# Nanobody substitutions against a DUF736 protein

The target is a bacterial DUF736 domain-containing protein.

Target sequence: MATIGTFTADKDGFTGTLRTLTLNVKAKLVPNDKGDNEHAPDFRVQAAGYDIGAAWRKVSKAERLYISVTLDDPSFPATVYARLIEEEGGTHNLIWSRSKPQVA

Starting nanobody, numbered sequentially along the chain: EVQLVESGGGVVQPGGSLRLSCAASGFSLGNHVMYWYRQAAGIERELIASIIIVDHIKYVDSVKGRFTISRDNSENTMYLQMNSLRAEDTGLYYCASSRSAWYTGPRSRIDYWGQGTLVTVSS

This is the structural model for those sequences.
Amino acid sequence: MATIGTFTADKDGFTGTLRTLTLNVKAKLVPNDKGDNEHAPDFRVQAAGYDIGAAWRKVSKAERLYISVTLDDPSFPATVYARLIEEEGGTHNLIWSRSKPQVA
Amino acid sequence: EVQLVESGGGVVQPGGSLRLSCAASGFSLGNHVMYWYRQAAGIERELIASIIIVDHIKYVDSVKGRFTISRDNSENTMYLQMNSLRAEDTGLYYCASSRSAWYTGPRSRIDYWGQGTLVTVSS
């Protein structure tokens, strides 16, 4: 697992940076208008004015709120899965892992 | 500046209904654990309901089936629908919130409190 971003909560979403070996960009999680679709994302992920992903509020097995983030852009070789987790002090870290999906 | 403002309290007969609102400003309530507490005269504040997300809601036994917590993230507002009200439901009702880093269940540290709204159930 690796930290690939650091975000601060603002009024309605999150603002921060995505940083990997090949990325260093400003990014935002902006509220998504779900309408009546409860399965729709809670946030859109934007960088440089482009939508590059989506995010959902989730609860862990330990009953802790986190945000599940999926990044998928034509420039990525594969979809990126991460969790945005609040740390003490109020900073939110975006934690990526190379965990294999459970067998289909 | 963070604020929680309750409204919707009033005087109601036993068996009646009230809907309380908690409007949040200065933070997004969808990113916090949200709570309703009540305080009757001479008693400590008691937790009565909590919501993390729509499928993680908890109630104390004394209000289960009568009270429903909900929220509207687009309006940054939480609600408490109170039905079949009883005299023992009389008290000050507070909304409260905790950041997710502090959540450890019903005894979580509370980061913000509202001022309270009075509910009186009397004939």

All structures and outcomes here are computed rather than measured, with changes in binding reflecting how a structure prediction model rates each variant's interface.

1. Problem: What does Ser28Thr/Ala101Leu do to the starting nanobody? Solution: The modelled interface improves. In CDR3, Leu101 keeps alanine's packing and backbone hydrogen bond with target Glu86 and also reaches Phe14, Leu65, Ile67 and His92, a largely hydrophobic patch. Position 28, in CDR1, only grazes the target before and after. Filling the patch is a plausible cause, but the pose shifts and neither substitution is tested alone. This becomes the working design.

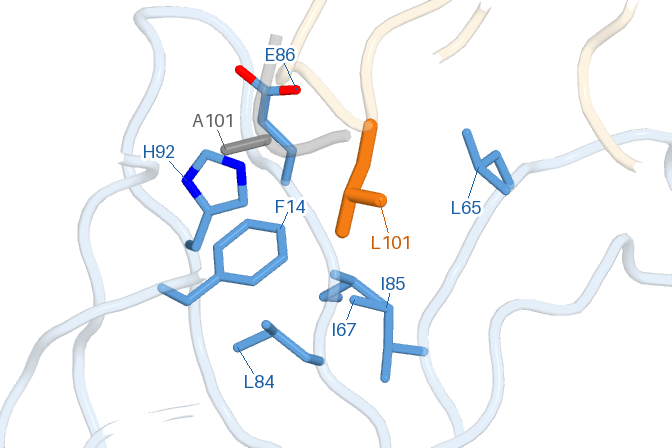
Ala101Leu near target Phe14, Leu65, Ile67, Glu86 and His92, with the old side chain gray, the new one orange and target residues blue. Only one of the repeated predictions is pictured each time, with dashes for its possible hydrogen bonds; some don't hold up in repeat predictions, and the text doesn't count them.

2. Problem: How does the working design respond to Ile53Val/Leu101Asn? Solution: It becomes a far poorer predicted binder, with no reliable placement on the target. Ile53, in CDR2, had rested against target Arg57, Lys58 and Val59. Valine shortens that side chain, while asparagine offers a polar amide to the hydrophobic patch around binder position 101. Either could be responsible.

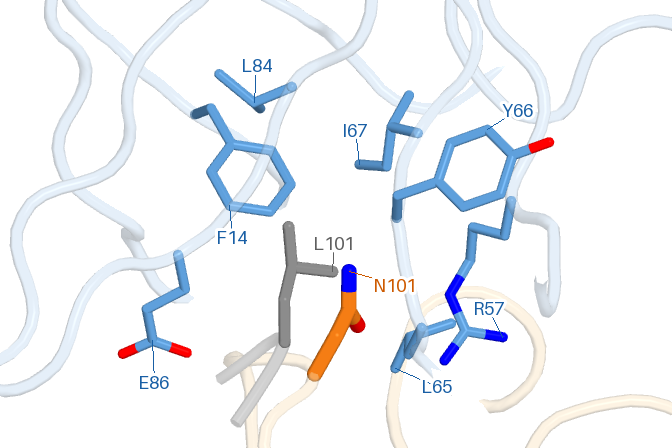
Leu101Asn overlaid on the earlier pose, near target Phe14, Leu65, Ile67 and Glu86.

3. Problem: What follows from Asn31Thr/His32Ala in CDR1? Solution: The calculation strongly disfavors the pair. In the working design, Asn31 touches target Phe43 and makes a backbone hydrogen bond to Arg57, while binder His32 bonds to the backbone of target Lys11. Removing the histidine ring may matter, but the new complex is too uncertain to interpret.

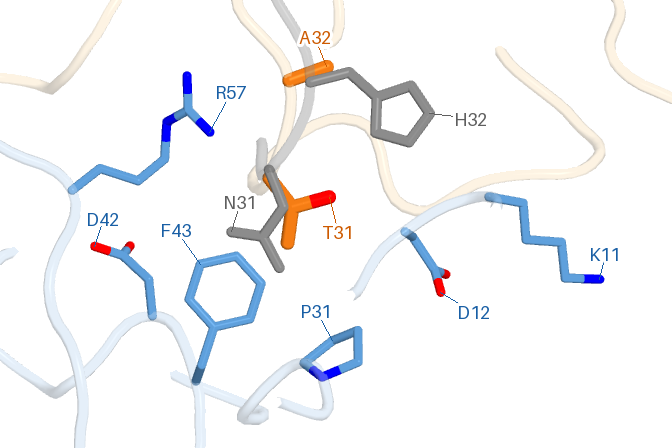
Asn31Thr/His32Ala with target Lys11, Asp12, Phe43 and Arg57.

4. Problem: How does Asn31Phe/Arg99Ala compare? Solution: This design is less likely to bind, by the model. Phe31 spreads across target Asp12, Pro31, Asp42 and Phe43. In CDR3, however, Ala99 gives up arginine's hydrogen bond to the target Ala9 backbone and its packing against Lys11, which binder Val2 also leaves. These losses may outweigh the ring's added contact, though the effects are not separated.

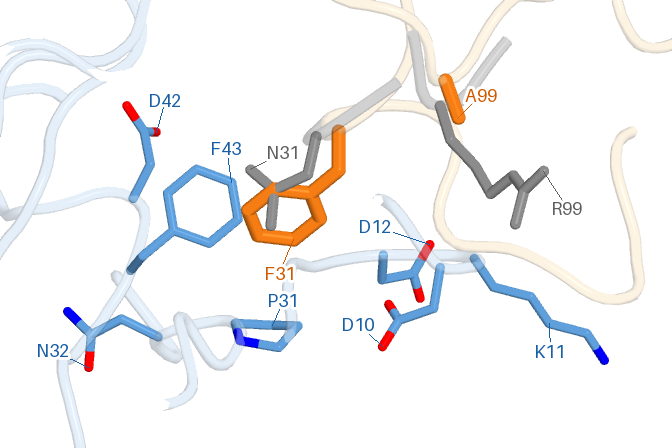
Asn31Phe/Arg99Ala among target Lys11, Asp12, Pro31, Asp42 and Phe43.

5. Problem: What is the effect of Ile53Trp/His56Leu in CDR2? Solution: The modelled interface deteriorates. Trp53 keeps target Arg57 but trades Lys58 and Val59 for Leu65, and binder position 56 moves from target Val59 to Glu63. Binder Gly30 and Ile52 lose their backbone hydrogen bonds to Arg57, suggesting that the new side chains disturb how the loops sit.

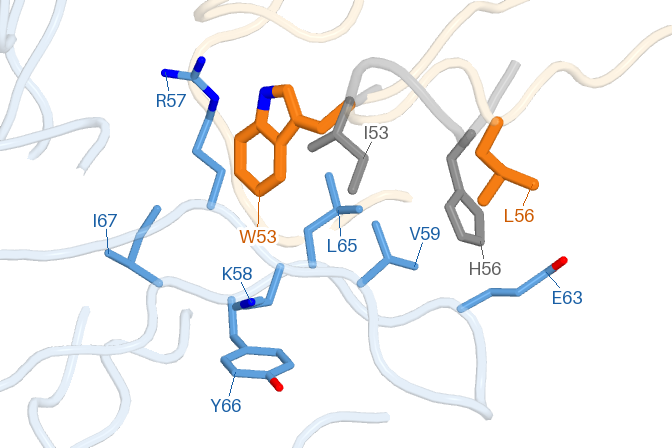
Ile53Trp/His56Leu beside target Arg57, Val59, Glu63 and Leu65.

6. Problem: What does Asn31Leu do on its own? Solution: It gives a better predicted binder. Where asparagine packed only against target Phe43, leucine also covers Asp12, Pro31 and Asp42, although the backbone bond to Arg57 goes. A nonpolar side chain probably suits the proline and phenylalanine rings. Binder His32 and Trp102 gain hydrogen bonds to target Asp12 and the Glu86 backbone, respectively, while binder Arg99 loses its bond to Ala9. Leu31 joins the working design.

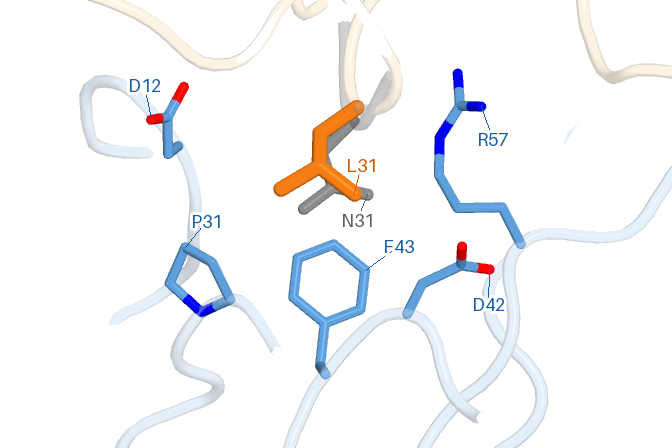
Asn31Leu with target Asp12, Pro31, Asp42 and Phe43.

7. Problem: How does Gly30Pro/Leu31Val fare? Solution: The pair is predicted to be very harmful. Pro30 retains the backbone hydrogen bond to target Arg57, Val31 keeps leucine's partners except Asp42, and binder Trp102 loses its bond to Glu86. Such modest changes hardly explain so large a decline. Proline may restrict a loop that needs glycine's freedom, but it is not tested separately.

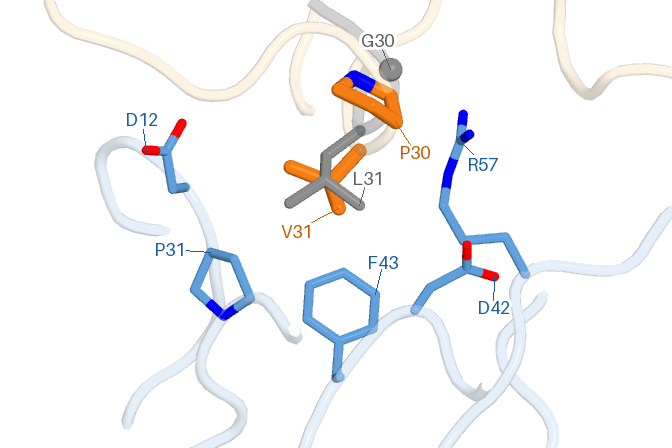
Gly30Pro/Leu31Val near target Pro31, Asp42, Phe43 and Arg57.

8. Problem: What happens with Leu101Val? Solution: The calculation disfavors it. In the working design, Leu101 lies against target Leu65, Glu86 and His92, with a backbone hydrogen bond to Glu86. Valine picks up target Phe14, Tyr66 and Ile67 but lets go of Glu86, and binder Trp102 loses its bond there too. Touching more hydrophobic residues apparently does not guarantee a better fit.

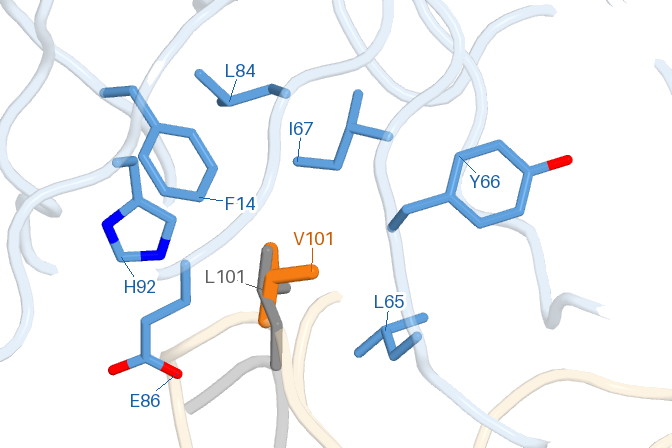
Leu101Val among target Phe14, Leu65, Tyr66, Ile67, Glu86 and His92.

9. Problem: Where does Ser100Asn/Leu101Ile stand? Solution: It is a poorer predicted binder than the working design. Both CDR3 positions still hydrogen-bond to target Glu86, but Ile101 lacks leucine's contact with target His92, and the bond from binder Trp102 disappears. Altered side-chain shape may seat the loop less well, with either substitution a possible cause.

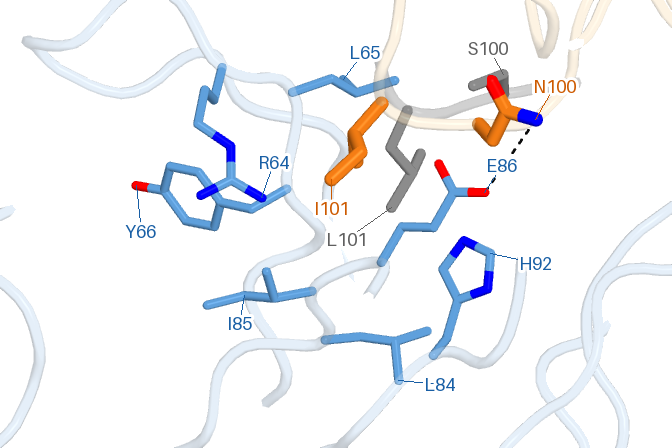
Ser100Asn/Leu101Ile beside target Leu65, Glu86 and His92.

10. Problem: What does Ile52Asp do in CDR2? Solution: Binding becomes much less likely, by the model, which finds no convincing arrangement for the complex. Ile52 had leaned on target Leu65 and made a backbone hydrogen bond to Arg57. Aspartate probably forfeits that hydrophobic contact and brings a charge that is costly to bury.

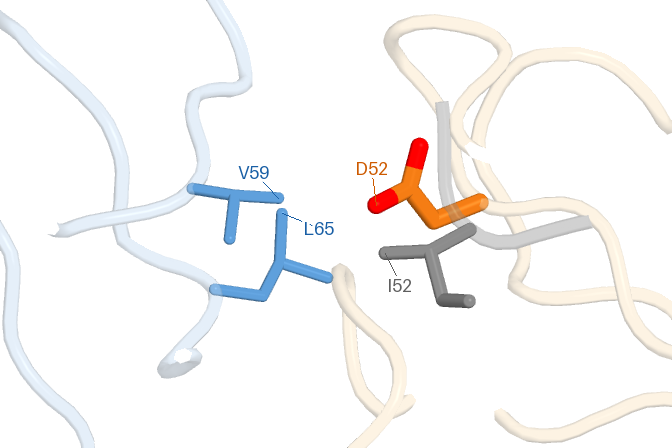
Ile52Asp overlaid on the earlier pose, with target Val59 and Leu65.

11. Problem: How does Ser100Val affect the working design? Solution: Its modelled interface deteriorates. Serine hydrogen-bonds to target Glu86, whereas valine has no hydroxyl and merely brushes Ala9. Binder Leu101 and Trp102 also lose their bonds to Glu86, so serine seems to help position this whole stretch of CDR3.

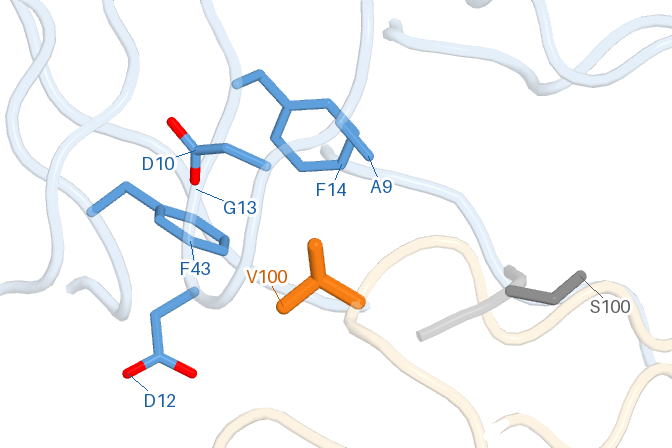
Ser100Val near target Ala9, Asp10, Gly13 and Phe14.

12. Problem: What comes of Tyr103Val in CDR3? Solution: The substitution is predicted to be harmless, with no clear gain. Tyrosine lies against target Glu63 and Leu65 and hydrogen-bonds to the side chain and backbone of Glu63, while valine scarcely reaches either residue. Those contacts appear dispensable. Binder Trp102 loses its Glu86 bond here too, so that loss alone is unlikely to explain the earlier declines. The working design keeps Tyr103.

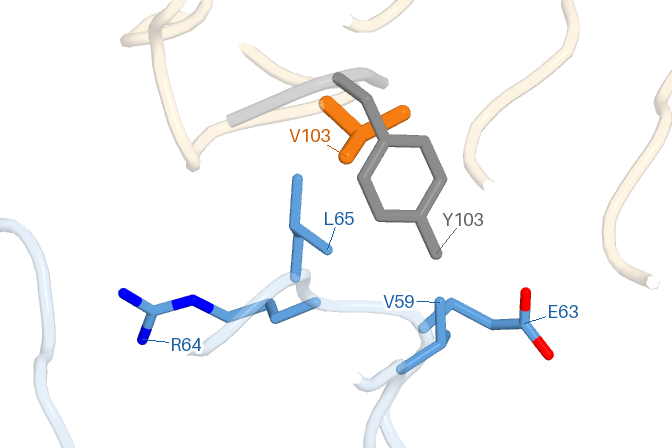
Tyr103Val with target Glu63, Arg64 and Leu65.

13. Problem: What is the result of Phe27Asn/Thr28Leu in CDR1? Solution: The design is heavily disfavored by the calculation. In the working design, Phe27 rests on target Lys11, and Thr28 now hydrogen-bonds to target Asp12 through both backbone and side chain. Asn27 only skims Asp10 and Lys11, Leu28 finds no consistent partner, and the nanobody docks differently. Together, the replaced residues probably help set its orientation.

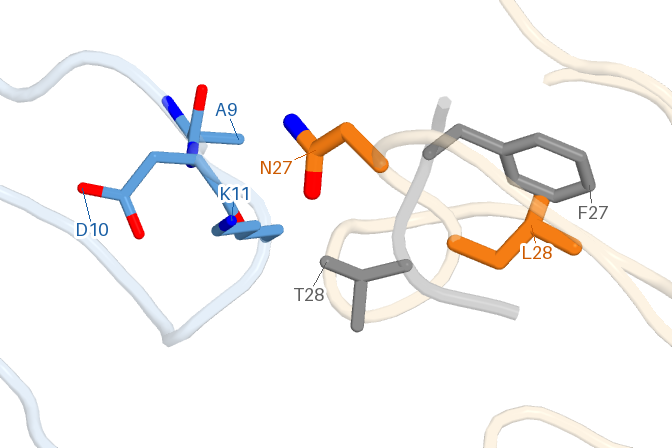
Phe27Asn/Thr28Leu near target Ala9, Asp10 and Lys11.

14. Problem: How does Tyr103His compare? Solution: Predicted binding is essentially unchanged. Histidine preserves the contact with target Leu65 and the hydrogen bond to the Glu63 backbone, but not the bond to its side chain. As with valine, the position looks tolerant, and the substitution is not carried forward.

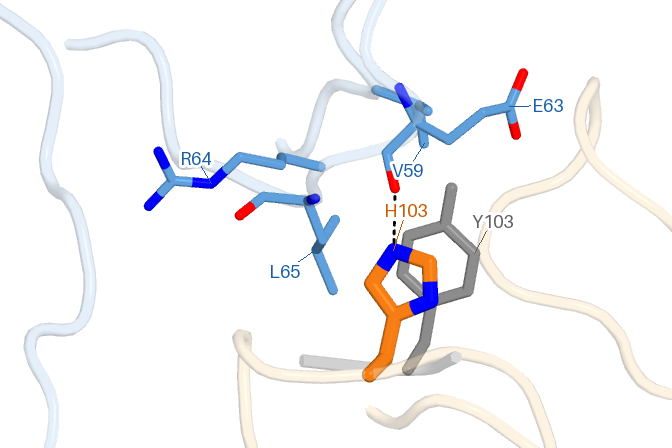
Tyr103His beside target Glu63, Arg64 and Leu65.

15. Problem: What does Leu101Ile do alone? Solution: It is predicted to be harmful. Isoleucine contacts target Phe14, Leu65, Ile67 and His92 but loses leucine's packing and backbone bond with Glu86. Like valine, it branches next to the backbone. That shape may make Glu86 and His92 hard to engage together, since in design 9 isoleucine holds the former and misses the latter.

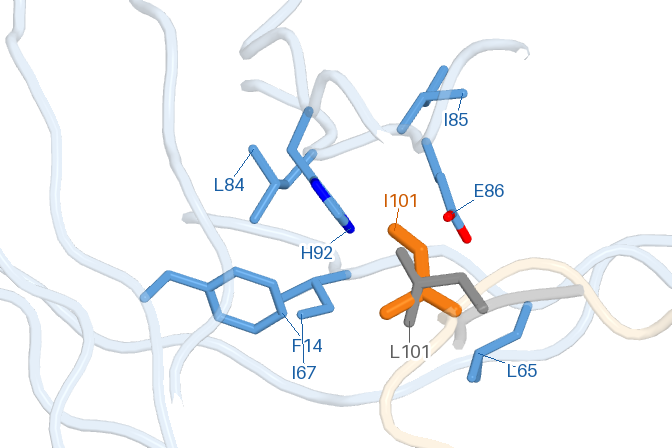
Leu101Ile among target Phe14, Leu65, Ile67, Glu86 and His92.

16. Problem: What follows from Arg107Val in CDR3? Solution: The calculation favors it. Arginine makes only glancing contact with target Glu88, and valine has no lasting partner, so local contacts do not explain the result. Elsewhere, binder Arg99 gains packing against target Asp12 and hydrogen bonds to the Lys11 and Gly13 backbones, suggesting an indirect effect on loop shape. Val107 enters the working design.

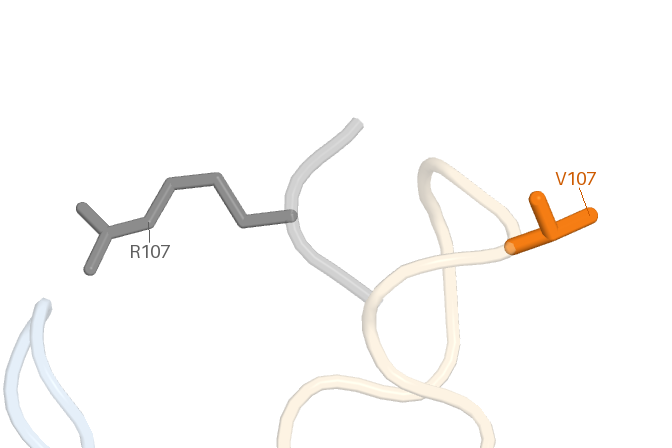
Arg107Val, with no target residue close enough to be drawn.

The best design overall carries Ser28Thr/Asn31Leu/Ala101Leu/Arg107Val and is a far better predicted binder than the starting nanobody, with a confidently modelled interface.

Final sequence: EVQLVESGGGVVQPGGSLRLSCAASGFTLGLHVMYWYRQAAGIERELIASIIIVDHIKYVDSVKGRFTISRDNSENTMYLQMNSLRAEDTGLYYCASSRSLWYTGPVSRIDYWGQGTLVTVSS

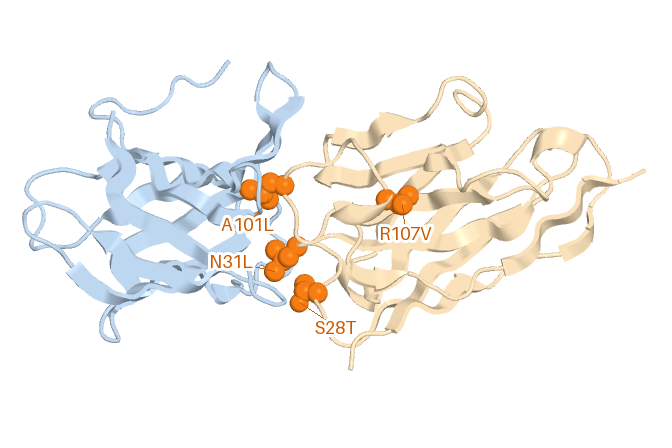
The whole final complex, with the target pale blue, the binder pale orange and side chains that differ from the start as orange spheres.

Against this target, the predictions favor leucine at two binder positions: 31, against target Pro31 and Phe43, and 101, against target Leu65, Ile67, Glu86 and His92. Shape matters at 101, where even valine and isoleucine are disfavored. The model also prefers a small hydrogen-bonding serine at 100, facing target Glu86, and hydrophobic isoleucine over aspartate at 52, beside target Leu65.

Binder Phe27, Thr28, His32 and Arg99 hold the target loop around Lys11 and Asp12, while binder Gly30, Ile53 and His56 meet the strand from Arg57 to Val59. The predictions support keeping these, though only on the evidence of paired substitutions. Position 103 tolerates histidine or valine, and valine is favored over arginine at 107, just off the interface. The changes to avoid, by the model, are a negative charge at 52, loss of the hydroxyl at 100 and branching next to the backbone at 101, along with, less certainly, proline at 30, a bulky ring at 53 and a polar side chain at 101.